# Mutating a minibinder against Mesomycoplasma signal peptidase I

The target was signal peptidase I from Mesomycoplasma, possibly a single domain of it. The binding site consisted mainly of β-strands, with hydrophobic side chains bordered by polar and charged ones.

Target sequence: MFPTLQHGQKIFINRVKSPKRNDIVAFNYKEIVLIKRILGLPGDKIIVKDNEIYINDKKVATFIKSATFLFDGIVPENKFFAVGDNLENSSDSRDFGFFDLDDVIGIL

Starting minibinder, 76 residues: NNNDYEEDVLILVPIPPGQRPKKYKEIKAAMSEFLKKRGIEHKLLNAEGGGVALVVRISDKQYKELMKVADAVLAQ

The two are predicted to dock like this:
Amino acid sequence: MFPTLQHGQKIFINRVKSPKRNDIVAFNYKEIVLIKRILGLPGDKIIVKDNEIYINDKKVATFIKSATFLFDGIVPENKFFAVGDNLENSSDSRDFGFFDLDDVIGIL
Amino acid sequence: NNNDYEEDVLILVPIPPGQRPKKYKEIKAAMSEFLKKRGIEHKLLNAEGGGVALVVRISDKQYKELMKVADAVLAQ
Repeated sequence: MFPTLQHGQKIFINRVKSPKRNDIVAFNYKEIVLIKRILGLPGDKIIVKDNEIYINDKKVATFIKSATFLFDGIVPENKFFAVGDNLENSSDSRDFGFFDLDDVIGIL
Repeated sequence: NNNDYEEDVLILVPIPPGQRPKKYKEIKAAMSEFLKKRGIEHKLLNAEGGGVALVVRISDKQYKELMKVADAVLAQ
């Protein structure tokens, strides 16, 4: 279950540490700030099927809304794969593909 | 500034539906003016789901004052 954001909510962010798997990150995507959880980082083996995601041969997500970005390979350098904690109500890597680590604003 | 530590924060200010284009501009302008007057570097972006996202390093006192400015615009 992902946190509910409220009006004027102040969220402390860490801008010094490098993101790790399962961190929640704020990042810029096409001039919009997204807040998503990292499932895959550079070098991870990732399989994105219609309704499942595997990281390093371990199933890490199952969802009803089918992914449109399908992938079987290694997360590229300087990229990450991230999803919202509410998998049925999130537009994320399952729709957009990999995000750029250079666009990360901070870790929550 | 002994008791007023500055911290890196992301501030989310949702804007009600039906007011997006006008309120986005007004809130961004008011928050930017507040921060510029105080010499505070900041980045104003759009938030997923609507509204404004502000990336800034400010104290808790400055945050509270800034939110009063944003709330005043929303009340118009």

All structures and binding outcomes here were computed from modelled interfaces, not measured.

In the starting design, binder strand 1 ran along target G8 to I13, making backbone hydrogen bonds through binder D8, L10 and L12. Binder strand 2 and the following loop paired with the target backbone at V33, while strand 3 rested against target V33 and I105. From helix 2, binder D60 formed a salt bridge with target K10, and binder Y63 and D71 made hydrogen bonds to target G8 and H7, respectively.

## 1. L10W

The strand 1 mutation L10W was predicted to weaken binding, so the starting design stayed. Binder L10 had paired with the backbone of target I11 and nestled against target I11 and I35. The mutant could not be placed reliably on the target. Tryptophan may have been too bulky for this hydrophobic spot.

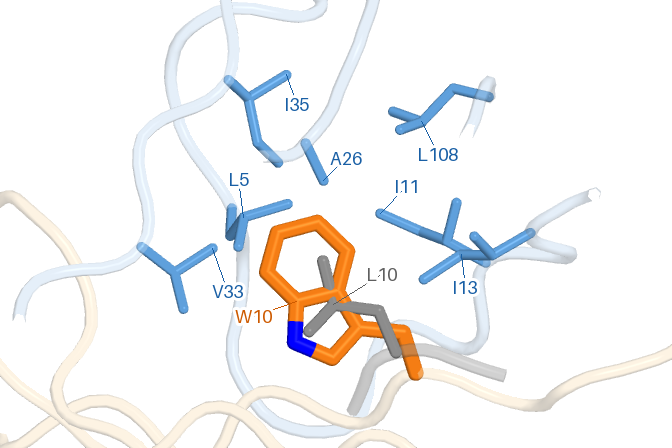
Binder L10W near target I11, I13, V33 and I35, with the old side chain gray, the new one orange and target residues blue. Each close-up shows one of several predicted models, with close polar atoms joined by dashes; only those that persist from model to model count as bonds in the text.

## 2. E7D, L10G and P14D

Together, E7D, L10G and P14D were predicted to weaken binding greatly and were discarded. Along strand 1, binder E7 had touched target F12, binder L10 target I11 and I35, and binder P14 target H7. No trustworthy pose emerged for the mutant. Glycine removed a hydrophobic side chain and could have loosened the strand, though its share of the loss was unknown.

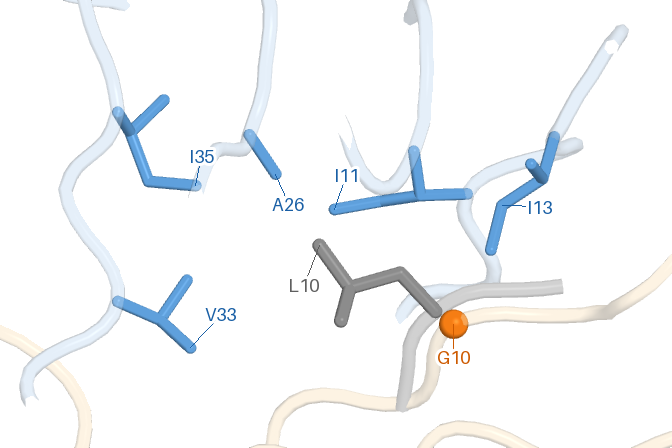
Binder L10G with target I11, I13, A26, V33 and I35.

## 3. D8P, L10Y and L45I

The design with D8P, L10Y and L45I was predicted to weaken binding sharply and was dropped. Binder D8 and L10 had paired with the backbone of target I13 and I11, while binder L45 on strand 2 touched target V33. The new arrangement was too uncertain to read. Proline lacks a backbone NH and may have disturbed strand pairing, and tyrosine may have crowded position 10.

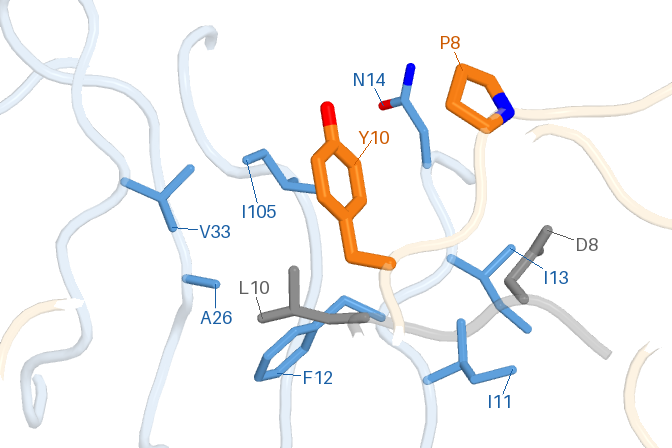
Binder L10Y and D8P near target I11, F12, I13 and V33.

## 4. E7M

E7M was predicted to leave binding about the same and was not kept. Methionine lay against target F12 as the strand 1 glutamate had, and binder N46 gained a backbone hydrogen bond with target E31. Trading a charge for a nonpolar chain beside this aromatic ring apparently offered little.

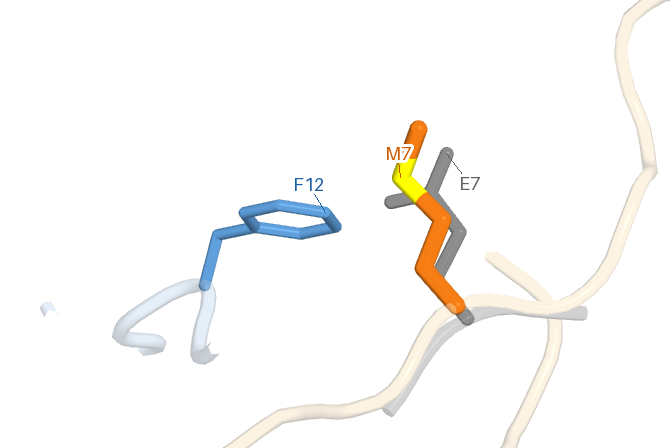
Binder E7M beside target F12.

## 5. P14L and L45Y

P14L with L45Y was predicted to strengthen binding greatly, and this became the best design so far. Binder P14 had touched only target H7. Leucine reached target Q6 as well and made a backbone hydrogen bond to H7, plausibly because it supplied the NH that proline lacks.

On strand 2, binder Y45 kept leucine's contact with target V33 and extended to target N28 and I105, a mixed surface suited to a ring with a polar tip. Binder V13 also met target H7, and binder N46 gained hydrogen bonds to the backbone of target E31. This design could not divide the credit between the mutations.

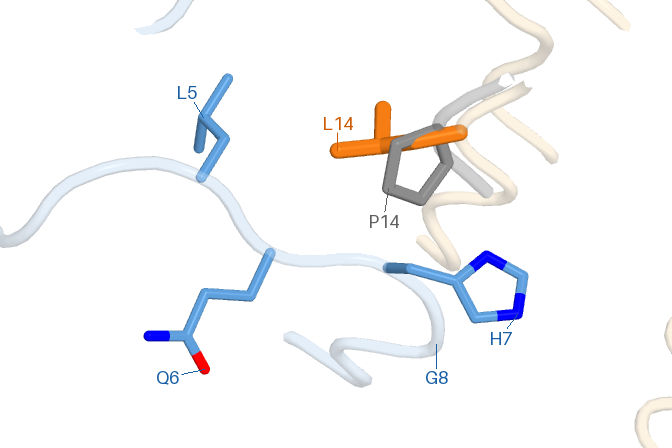
Binder P14L with target L5, Q6, H7 and G8.

## 6. Y45Q

Relative to the new best design, Y45Q was predicted to weaken binding, so tyrosine stayed. Glutamine hydrogen-bonded to target N28 and still touched target V33, but no longer reached target I105. Binder N46 lost its bonds to target E31 and binder L10 its contact with target V33, although binder E48 regained a backbone bond to V33. The ring's broad coverage seemed worth more than the new polar contact.

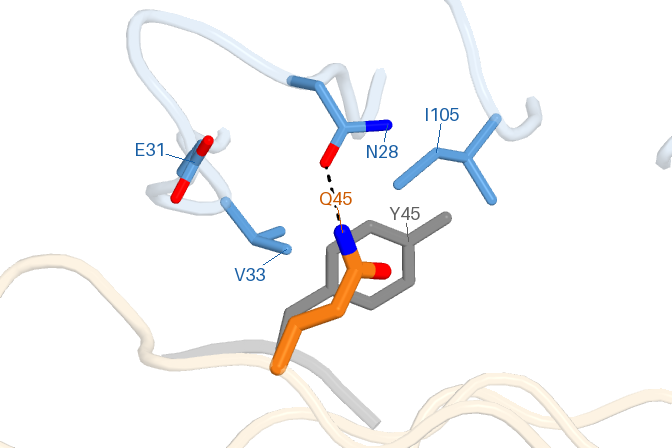
Binder Y45Q among target N28, E31, V33 and I105.

## 7. D8T, L10F and E48L

Combining D8T, L10F and E48L was predicted to weaken binding severely, and none was retained. Binder T8 and F10 preserved the strand pairing, but F10 lost leucine's side-chain contacts with target I11 and V33. In the loop after strand 2, binder L48 still touched target L34 but could not replace glutamate's salt bridge with target K36. Poorer hydrophobic fit and the missing charge pair could both have contributed.

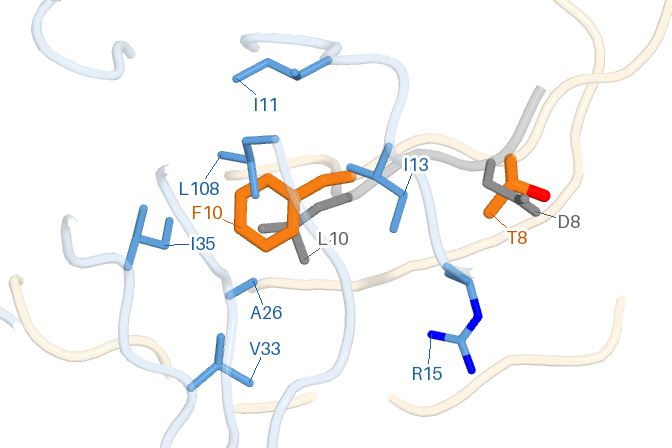
Binder L10F and D8T near target I11, I13, R15, V33 and I35.

## 8. V9K, V13L and A47I

V9K, V13L and A47I were predicted to weaken binding greatly and were set aside. Binder V9 had rested against target K10, I11 and F12, whereas lysine only grazed target F12 and I13. Position 13 traded its contact with target H7 for a faint one with target Q9. Binder A47 had just brushed target I32, while isoleucine engaged target V33 and I35.

The binder shifted on the target, and its D8 and L10 lost their backbone hydrogen bonds. The new hydrophobic contacts apparently could not make up for that lost pairing.

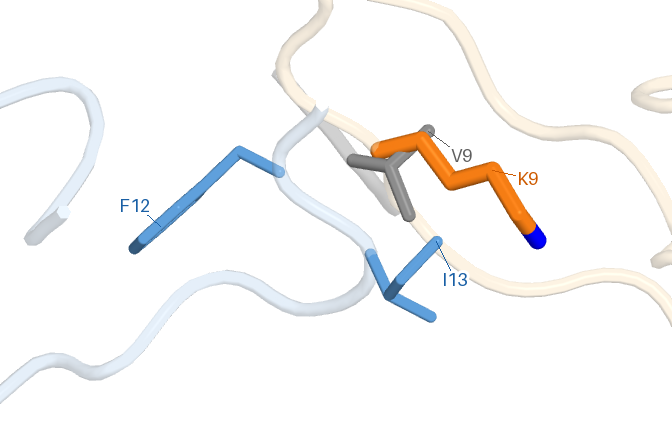
Binder V9K with target F12 and I13, the old binder overlaid on the new pose.

## 9. E7Y and D71H

The pair E7Y and D71H was predicted to weaken binding by a large margin and was not adopted. Binder Y7 touched target N14 in place of F12, and binder V9 lost target I11. On helix 2, binder H71 kept a hydrogen bond to target H7 and also leaned against it, while binder D8 gained a salt bridge with target R15. These mixed changes did not explain so large a loss.

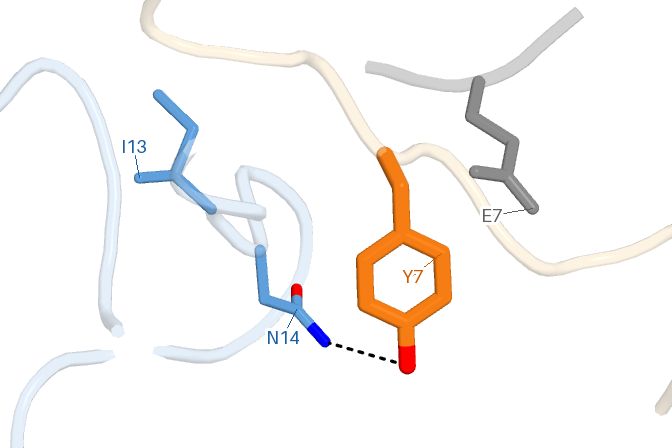
Binder E7Y with target I13 and N14, the old binder overlaid on the new pose.

## 10. V9L and D71E

V9L and D71E, which each lengthened a side chain, were predicted to weaken binding and were discarded. Binder L9 kept target K10 and F12 but lost target I11, which binder L12 picked up. Binder E71 retained the hydrogen bond to target H7. Valine's β-branched shape may have suited strand 1 better, but neither mutation was tried alone.

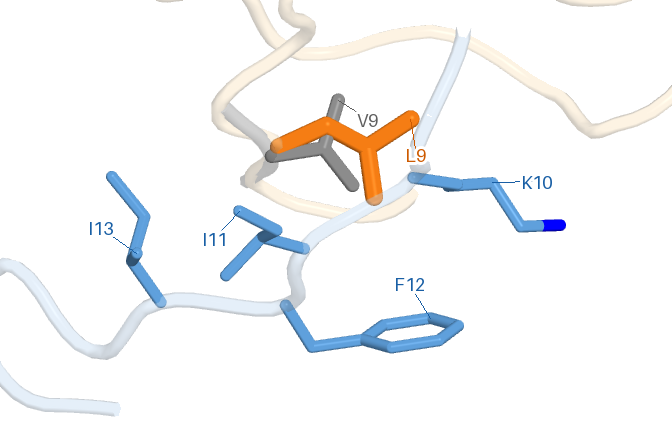
Binder V9L alongside target K10, I11, F12 and I13.

## 11. L12I

L12I was predicted to strengthen binding and was carried forward with L14 and Y45. Like leucine, binder I12 touched target L5 and paired with the backbone of target G8 and Q9, but it also settled against Q9. Moving the branch closer to the backbone may have improved the fit and steadied the strand.

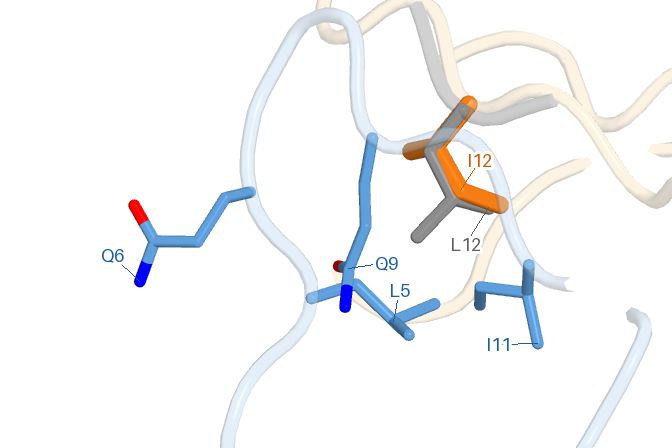
Binder L12I with target L5, Q6, Q9 and I11.

## 12. L14N

On the updated design, L14N was predicted to weaken binding, and leucine remained. Asparagine kept both the contact with target H7 and the backbone hydrogen bond to it, but lost target Q6. Binder I12 also stopped resting against target Q9. Since the hydrogen bond survived, leucine's larger nonpolar side chain probably mattered in its own right.

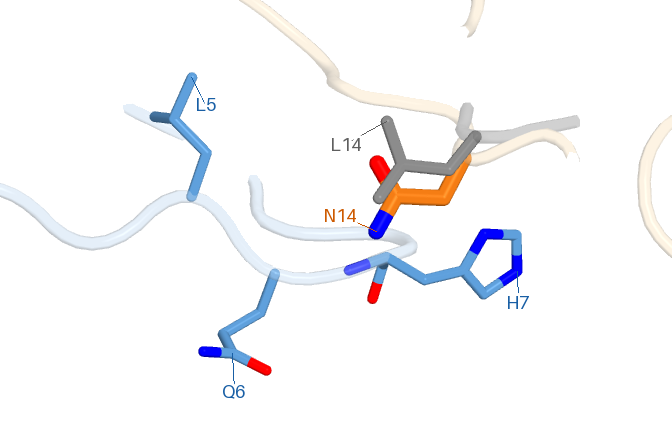
Binder L14N next to target L5, Q6 and H7.

## 13. I12L and D60S

I12L with D60S was predicted to weaken binding sharply, leaving the best design so far unchanged. Binder L12 touched the same target residues as isoleucine. On helix 2, binder S60 made a hydrogen bond to target K10 in place of aspartate's salt bridge. Undoing design 11 likely explained part of the loss, and its larger size here suggested that the negative charge mattered too.

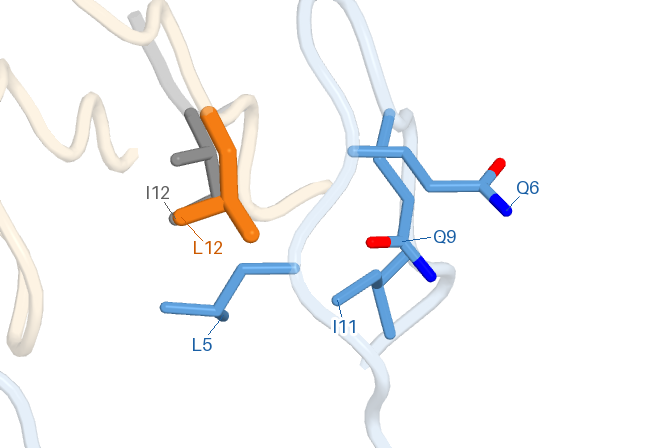
Binder I12L with target L5, Q6, Q9 and I11.

## 14. D8L, V13S and Y45H

As a group, D8L, V13S and Y45H were predicted to weaken binding greatly and were dropped. Binder L8 kept the backbone bond with target I13 but lost the salt bridge to target R15 that aspartate made in the best design so far. Binder S13 scarcely reached target H7, which valine had touched, and binder H45 kept target V33 but lost N28 and I105. Any of these losses might have contributed.

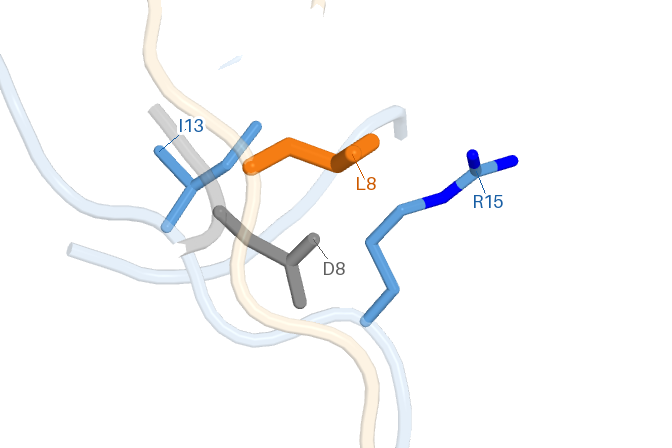
Binder D8L beside target I13 and R15.

## 15. G18E, P21A and V56A

G18E and P21A in helix 1, with V56A in strand 3, were predicted to strengthen binding, and all were carried forward. None of these positions touched the target consistently, before or after. Elsewhere, binder I11 gained contact with target K10 and binder M67 with target H7, while binder V9 lost target I11.

The contacts gave no clear explanation. Glutamate and alanine generally suit helices better than glycine and proline, so an indirect effect through the binder's fold was possible.

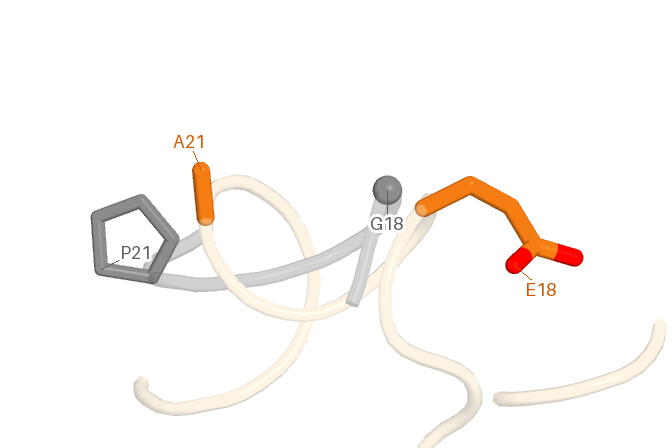
Binder G18E and P21A, with no target residue near enough to draw.

## 16. N46R

With N46R, predicted binding was essentially unchanged, and asparagine stayed. Both residues on strand 2 paired with the backbone of target E31 and V33 and lay against target I32. The position appeared to act mainly through its backbone, which would explain its tolerance of a long, charged side chain.

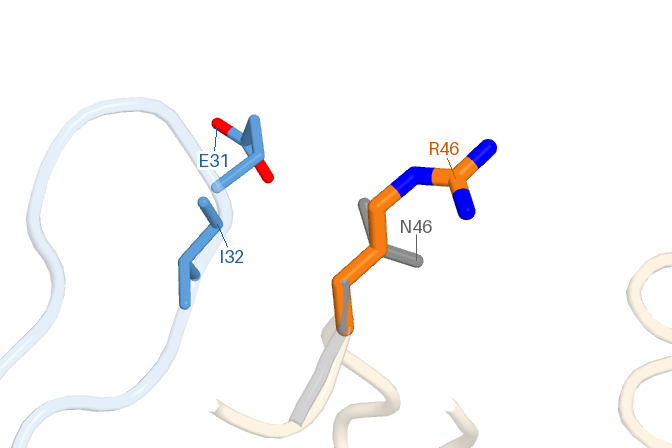
Binder N46R with target E31 and I32.

## 17. L66V

The helix 2 mutation L66V was predicted to make little difference to binding and was not kept. Neither leucine nor valine made lasting contact with the target, and the binder seemed to accommodate the smaller hydrophobic residue.

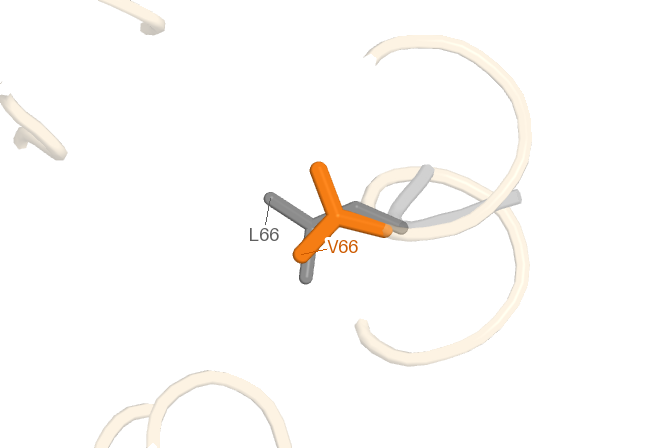
Binder L66V, with no target residue close enough to show.

## 18. D4H, I12L and L14P

D4H, I12L and L14P were predicted to weaken binding severely and were discarded. Binder position 4, in a loop, had no persistent target contact as either residue. Binder L12 kept its backbone bonds but rested against target I11 instead of L5 and Q9. Binder P14 lost target Q6 and the backbone bond to target H7, and binder V13 lost H7 too. Given designs 11 and 12, the strand 1 reversions were the likelier causes.

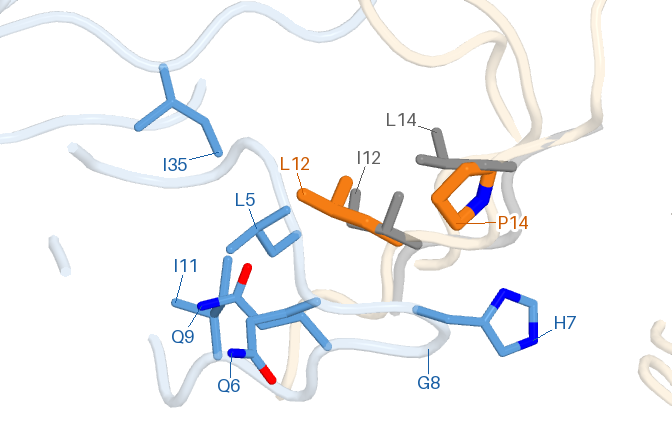
Binder I12L and L14P near target L5, Q6, H7, Q9 and I11.

## The final design

The best design overall was design 15, carrying L12I, P14L, G18E, P21A, L45Y and V56A. It was predicted to bind far more strongly than the start, and its interface was modelled with confidence.

Final sequence: NNNDYEEDVLIIVLIPPEQRAKKYKEIKAAMSEFLKKRGIEHKLYNAEGGGVALVARISDKQYKELMKVADAVLAQ

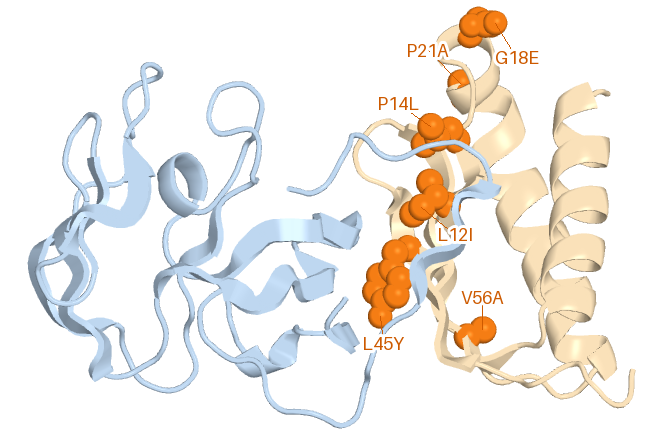
The whole final complex, with the target pale blue, the binder pale orange and side chains that differ from the start as orange spheres.

## What this target wants from a binder

The predictions favored backbone pairing of binder strand 1 with target G8 to I13, and of strand 2 with target E31 and V33. On strand 1 they favored aliphatic side chains: binder L10 against target I11, V33 and I35, a β-branched I12 against target L5 and Q9, and L14 against target Q6 and H7. On strand 2 they favored a large aromatic residue, binder Y45, spanning target N28, V33 and I105.

Around this core, the favored design kept acidic binder E48 and D60 opposite target K36 and K10, binder D8 and D71 beside target R15 and H7, and valines at binder positions 9 and 13. Support for these was less direct, because they were only mutated in combinations. Helix-friendly residues away from the interface may also have helped, while E7M, N46R and L66V were tolerated without gain.

The predictions argued against tryptophan at binder position 10, asparagine at 14 and glutamine at 45. With less certainty, they also disfavored glycine or other aromatics at 10, proline at 8 or 14, and removing the charges that faced the target's lysines.